# A minibinder against a DUF1330 domain

The surface covered by the binder was a mostly helical patch near the C-terminus of the target, a DUF1330 domain-containing protein from Pseudomonadota, together with neighbouring loops.

Target sequence: MLTKAYIIGNNTIIKKKEYAEYAAKVPQTLKKYNGRFLARGGDTVTLDGEPTGNRNVIIEFPSFEMAKAWYFSKEYQEVVHKRLHNADGYLLIAEGINDGE

Starting design, an 87-residue helical minibinder: MKKLSKEKEKELKKLIKEAYERYRDKLKVNAKNGLAKVSDEYLVYIVRVFALRQMLKKGIINPEEFDEQADEADKEYKKVLKKLEKQ

Modelled complex:
């Protein structure tokens, strides 16, 4: 059984209209890779630390390899510049654990 | 395309070098996934965009200069993606 993996993104939106164009295209890029949003820019409360961004995104994938394949896919790479130009922050892939751990 | 002044180019190159050294190992891609050829070119691309973002935040370049330079970085990276499709 493959361990799931998660894209974790923390960003500040700089150009709202241009970022929204990016955000609208992302769900279609996920379909081939079975990615699904678990969090997508909902409200956040900082409990400690000093996060630089306040828009948080979590995307679940069936495996680390699927998350990597999605990020470097033609479909996503054609739009990734819209995030990089219009938001400041990061994405990373975090390996998950099995249920019940 | 509008070029940055020589002073701004010097600062950009400095920021690119610093970011490249910091991120080189963090952005590696496992060769087993067939993504290894993109990871070095992706590193060059993402580091350039991050450096331009830093210059914008410091007020060294304005938003128009950022957009023009970032678009040029995009064009160079898209050429790489097209070459990988042919391989």
């Amino acid at each position: 059984m493959l361990t799931k993996a998660y894209i974790i993104g923390n960003n500040t939106i700089i150009k709202k209209k241009e970022y929204a164009e990016y955000a609208a295209k992302v769900p279609q890029t996920l379909k081939k890779y079975n990615g699904r949003f678990l969090a997508r820019g909902g409200d956040t409360v900082t409990l400690d630390g000093e996060p630089t961004g306040n828009r948080n995104v979590i995307i679940e994938f069936p495996s680390f390899e699927m998350a990597k394949a999605w990020y470097f896919s033609k479909e996503y790479q054609e739009v990734v510049h819209k995030r990089l130009h219009n938001a400041d922050g990061y994405l990373l892939i975090a390996e998950g654990i099995n249920d019940g751990e | 395309m509008k070029k940055l002044s020589k002073e701004k180019e010097k600062e950009l190159k400095k920021l690119i070098k610093e970011a490249y050294e910091r991120y080189r190992d963090k952005l590696k891609v496992n060769a087993k996934n067939g993504l290894a050829k993109v990871s070095d070119e992706y590193l060059v691309y993402i580091v350039r965009v991050f450096a331009l973002r830093q210059m914008l935040k410091k007020g060294i370049i304005n938003p128009e200069e950022f957009d023009e330079q970032a678009d040029e970085a995009d064009k160079e990276y898209k050429k790489v993606l097209k070459k990988l499709e042919k391989q």

All structures and changes in binding described here came from computation, not experiment.

## Binder helices 2 and 3

Trial 1 made the swaps R53Q and D71S, and ranked worse than the starting design. They removed a charge from helix 2 and helix 3, respectively. Neither design could be placed reliably on the target, so no contact explained the drop.

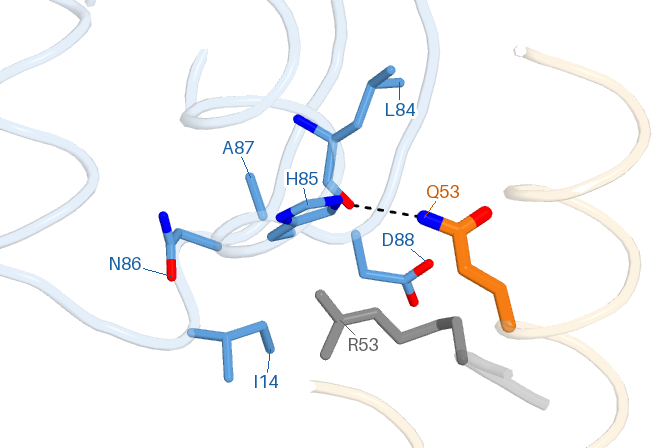
R53Q near target L84, H85 and D88, with the old side chain gray, the new one orange and target residues blue. These views use one predicted model apiece and draw its polar contacts as dashes; the discussion ignores those that don't recur across predictions.

Y42R with R53L, trial 2, also ranked worse. Helix 2 gained an arginine at one position and lost one at another, but its placement remained too uncertain to interpret.

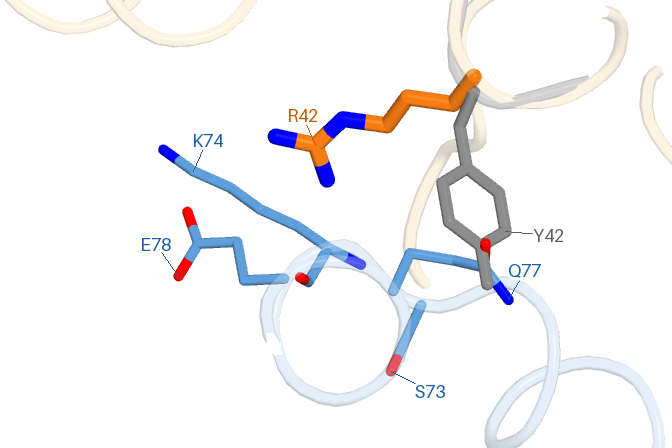
Y42R near target S73, K74, Q77 and E78, with the old binder overlaid on the new pose.

Trial 3 combined V38L, V49Y, K57R and D74E, for a worse ranking. All four swaps enlarged a side chain without changing its charge. Again there were no trustworthy contacts to examine.

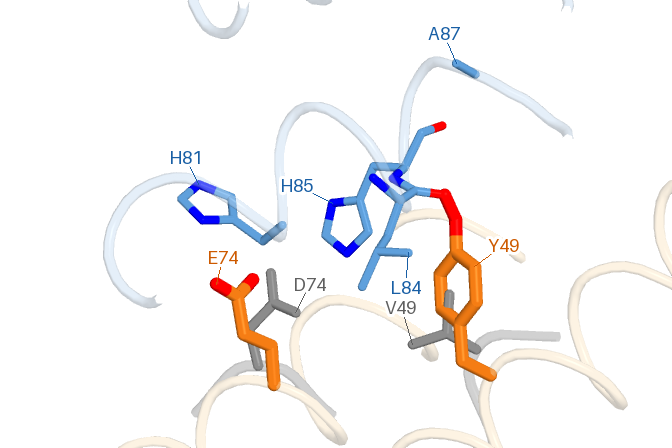
V49Y and D74E beside target H81, L84, H85 and A87.

In trial 4, L35M and R53K left the ranking about the same. This variant did settle into a defined pose: binder M35 rested on target F72, while binder K53 formed a salt bridge with target D88 and hydrogen bonds to the backbone of L84 and A87. These chemically sensible contacts brought no predicted advantage.

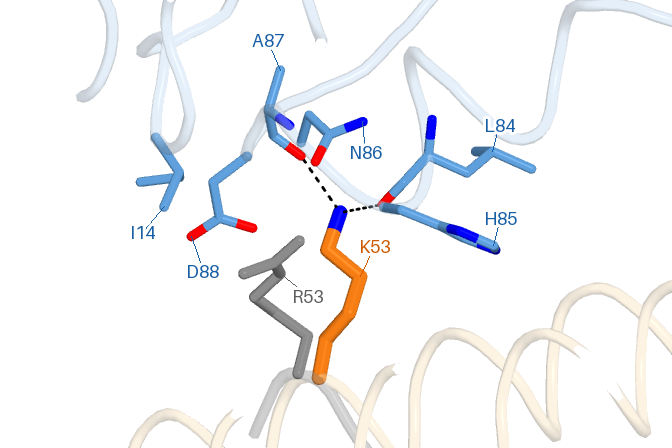
R53K beside target L84, A87 and D88.

L35E, Y42F, Y77W and L81I, in trial 5, ranked about level with the start. Binder positions 42 and 77 stayed large and aromatic, and the binding geometry was unresolved.

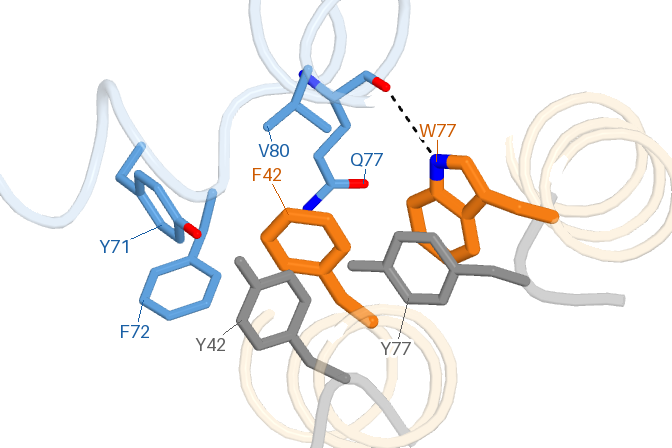
Y42F and Y77W near target Y71, F72, Q77 and V80.

Trial 6 paired V38I with L81Y and made little difference to the ranking. Binder Y81 lay against target Q77 and hydrogen-bonded to the backbone of K74, while binder I38 found no lasting partner. The starting design remained the running best.

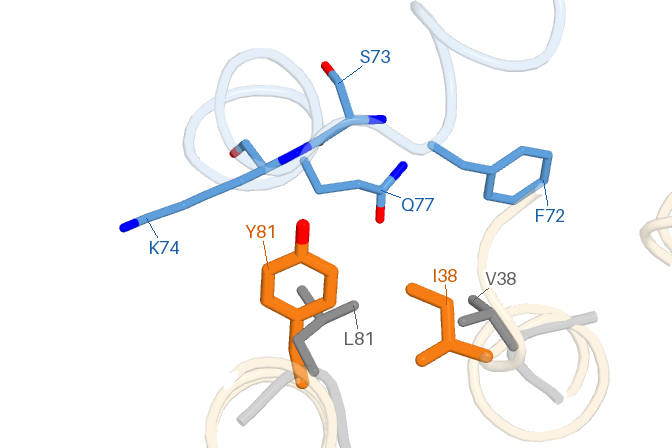
L81Y and V38I beside target F72, S73, K74 and Q77.

## Around target Q77

Trial 7 introduced Y42G and K78L, ranked better and became the running best. The binder now had a defined pose, with its L78 against target H81 and its G42 making no persistent contact. Leucine offers a histidine ring a nonpolar surface, and removing the tyrosine may have let helix 2 approach the target. Neither swap was tested alone, so the credit could not be divided.

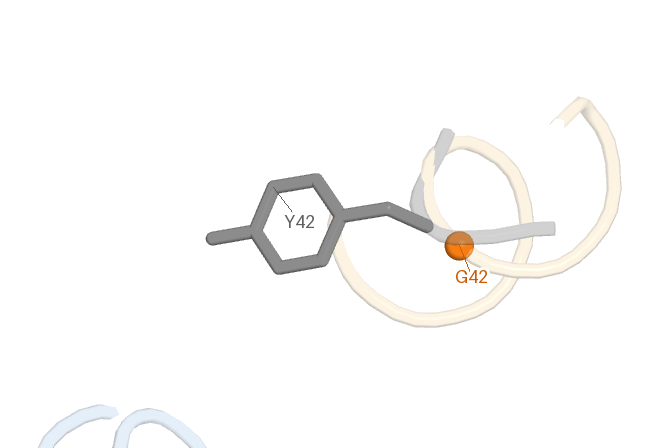
Y42G, with the old binder overlaid on the new pose and no target residue near enough to draw.

With I46M and Y77H, trial 8 ranked better again, and both swaps were carried forward. Binder M46 covered target L84, as the isoleucine had. Binder H77 kept the tyrosine's hydrogen bond to target Q77, and also reached its backbone and packed against it. Elsewhere, binder Y45 picked up target V80, and binder L78 picked up target E78. The smaller ring, the more flexible methionine or both may have allowed a closer fit.

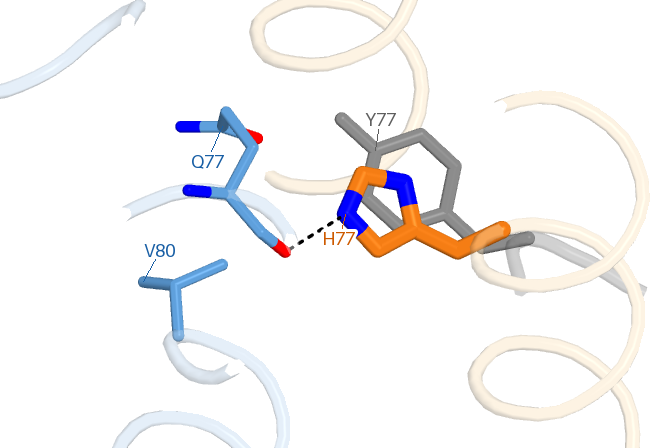
Y77H beside target Q77 and V80.

Trial 9, L27F with V38Q, ranked far worse than this running best. Binder L27 had leaned on target F72, and binder V38 had only grazed target F72, S73, K74 and Q77. After the swaps, no reliable pose remained. Extra bulk at 27 or a polar amide at 38 could have disturbed this edge of the interface.

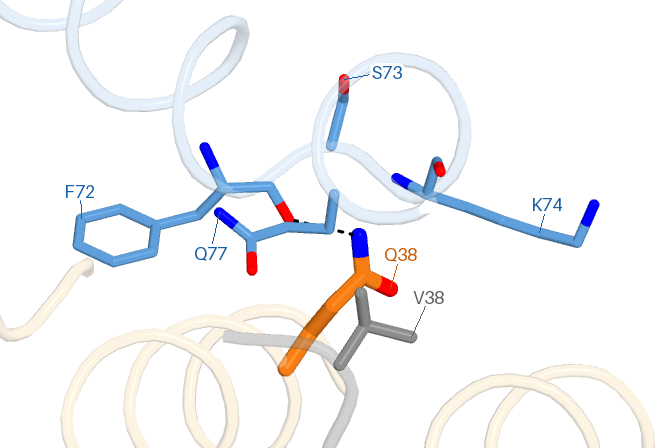
V38Q beside target F72, S73, K74 and Q77.

## Along binder helix 3

The swaps in trial 10 were D67E and L81Q, and the design ranked far worse. Binder E67 preserved the aspartate's salt bridge to target K15 and hydrogen bond to H85. Binder L81 had packed against target Q77 and E78, whereas Q81 merely brushed K74 and Q77. Binder H77 also lost a hydrogen bond to target Q77. New contacts from binder L43 to target F72 and binder M46 to target Y71 did not compensate. Looser packing along helix 3 was a plausible cause, although a cost from D67E could not be excluded.

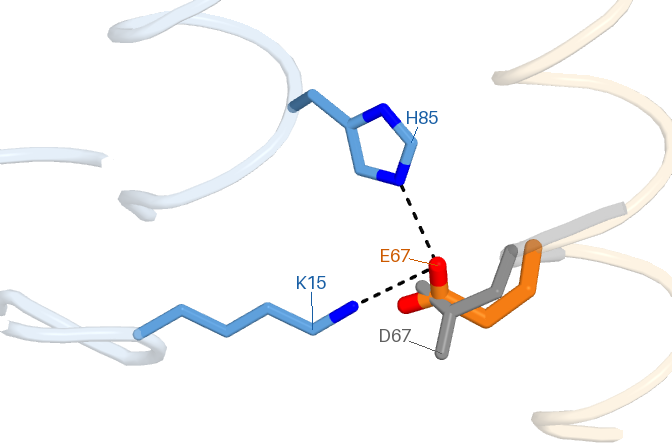
D67E beside target K15 and H85.

L78Q and L81Q together, trial 11, ranked far worse too. The leucines had covered target Q77, E78 and H81, and without them the pose became uncertain. Even polar target side chains have carbon-rich surfaces, which leucine probably covered better than glutamine could.

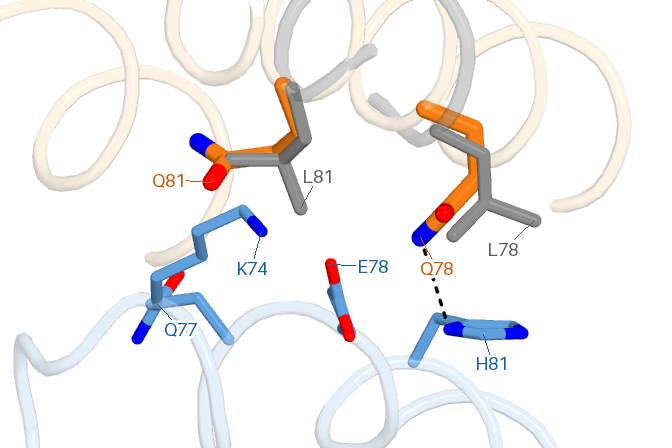
L78Q and L81Q facing target K74, Q77, E78 and H81.

## Binder helices 1 and 2 near target F72

Trial 12 tried L27M and F66Y, with a far worse ranking. Binder L27 had sat against target F72, and binder F66 had scarcely reached target H85. The variant had no dependable pose, and those earlier contacts did not explain so large a loss from such conservative swaps.

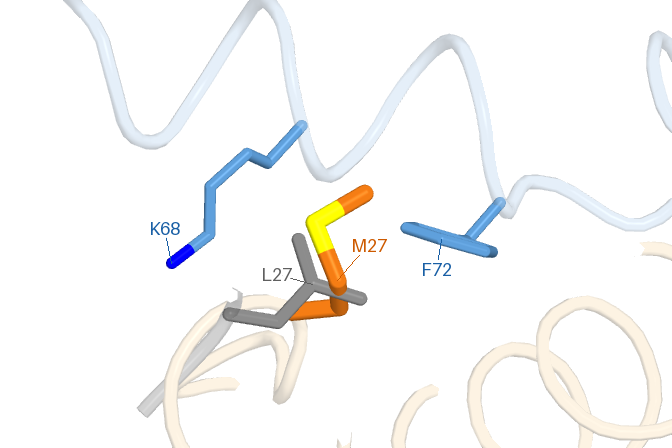
L27M near target K68 and F72.

In trial 13, V38Y, G42L, Y45S and E85F ranked worse. Binder Y38 packed against target F72 and hydrogen-bonded to its backbone, while binder L42 only skimmed target Q77. Binder S45 gave up the tyrosine's contacts with target V80, H81 and L84, and binder F85 still touched target K74 but could not form the salt bridge. Binder M46 shifted from target L84 to Y71 and F72, and binder S39 lost target F72. Added bulk at 38 and 42, with less at 45, may have tilted helix 2.

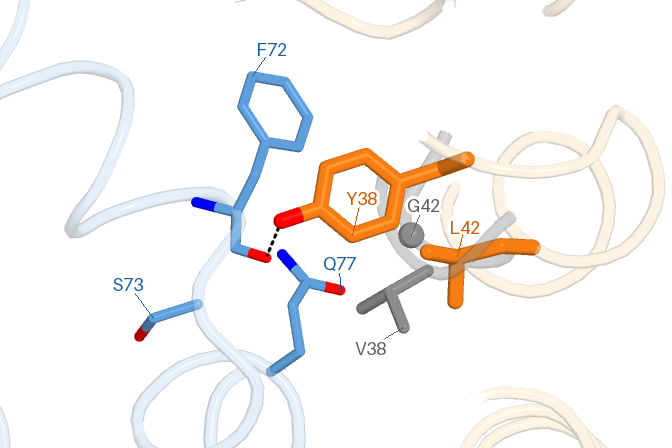
V38Y and G42L near target F72, S73 and Q77, with the old binder overlaid on the new pose.

K26E, L27A, L35M and Y45H made up trial 14, which ranked better, so all four entered the running best. Binder H45 packed against target H81 alone, where tyrosine had also reached V80 and L84. Binder A27 gave up target F72 and lightly touched K68, while binder positions 26 and 35 had no stable target contact before or after. The contacts did not explain the gain, but they showed that leucine at 27 was dispensable in this combination.

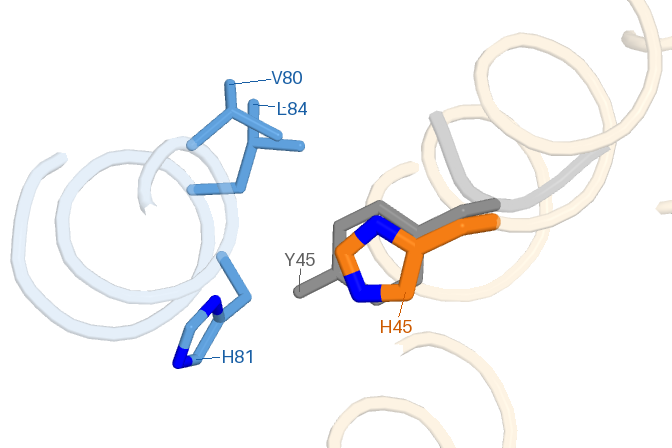
Y45H beside target V80, H81 and L84.

## The edges of the interface

Trial 15 brought in R53E, K57Y, H77Y and E85L, and ranked far worse. In the running best, binder R53 hydrogen-bonded to the backbone of target L84 and H85 and lay against D88, which formed a salt bridge with binder K57. Binder H77 and E85 contacted target Q77 and K74, respectively. The variant could not be placed with confidence. Removing two positive charges and adding a negative one beside target D88 probably hurt, though no swap was isolated.

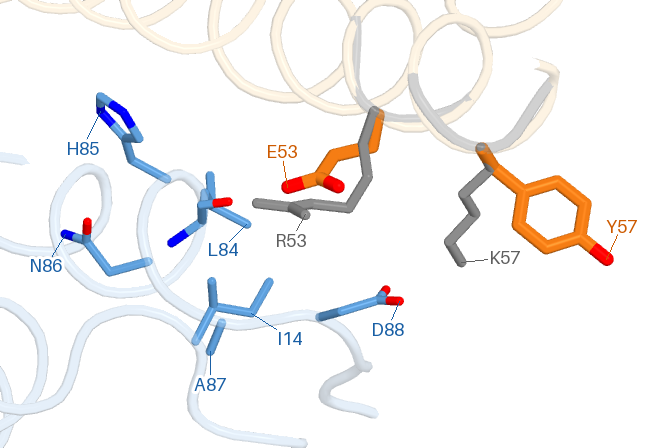
R53E and K57Y near target L84, H85 and D88, with the variant overlaid on the earlier design's pose.

For D67E and D74S, trial 16, the ranking was far worse. Binder D67 had linked to target K15 and H85, while binder D74 had touched target H81 and hydrogen-bonded to H85. No clear pose survived. Serine may have been too short to replace D74. D67E had now appeared in two large losses, but had kept its contacts in trial 10, leaving its share uncertain.

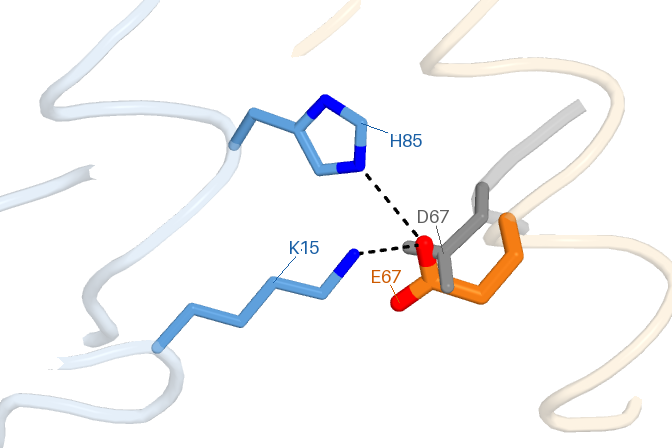
D67E near target K15 and H85.

Trial 17, A31E with V38I, ranked far worse. Binder loop position 31 had no consistent target contact in either form, and binder I38 met target Q77 just as valine had, so the contacts offered no explanation.

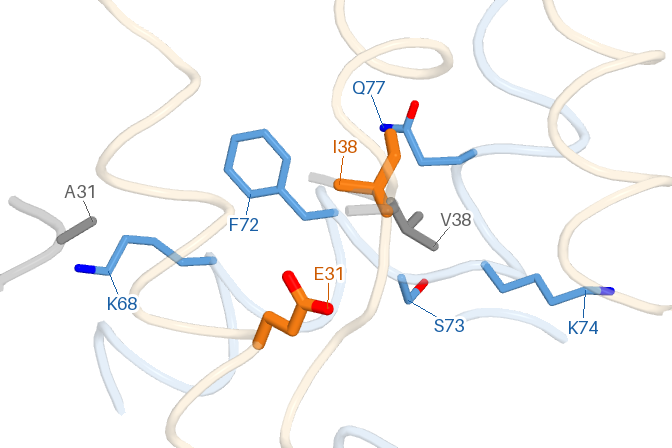
V38I and A31E near target K68, F72, K74 and Q77.

## The whole interface

The overall best was the design from trial 14, carrying K26E, L27A, L35M, Y42G, Y45H, I46M, Y77H and K78L. It ranked far better than the start, and its interface was predicted with confidence.

Final sequence: MKKLSKEKEKELKKLIKEAYERYRDEAKVNAKNGMAKVSDEGLVHMVRVFALRQMLKKGIINPEEFDEQADEADKEHLKVLKKLEKQ

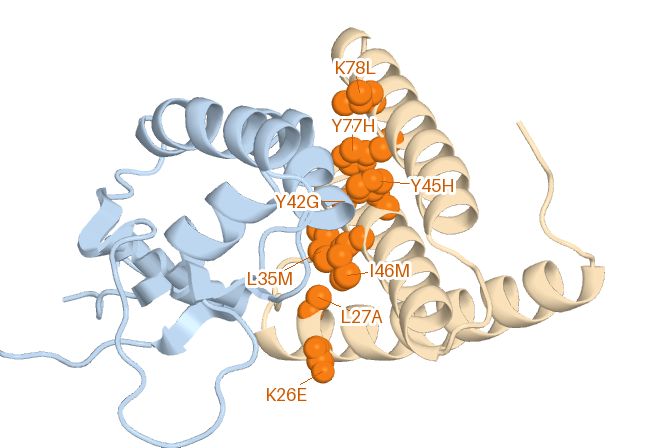
The final complex, with the target pale blue, the binder pale orange and side chains that differ from the start as orange spheres.

On binder helix 3, the predictions favored leucines at 78 and 81 to cover target Q77, E78 and H81, and histidine at 77 to pack and hydrogen-bond with target Q77. They retained short acids at binder 67 and 74, both bonding to target H85 and the first pairing with K15. Binder A70 and E85 added packing against target H85 and K74, respectively.

On binder helix 2, they favored glycine at 42, histidine at 45 against target H81, and nonpolar M46 and V49 over target L84. The binder's small V38 and S39 met target Q77 and F72, and its positive R53 and K57 faced the target loop around D88.

The predictions disfavored combinations that put glutamine in place of the helix 3 leucines, stripped positive charge from 53 and 57, altered the aspartates at 67 and 74, or crowded the region around binder 27, 31, 38 and 42. Because every trial changed several residues, these preferences were firmer for combinations than for any single swap.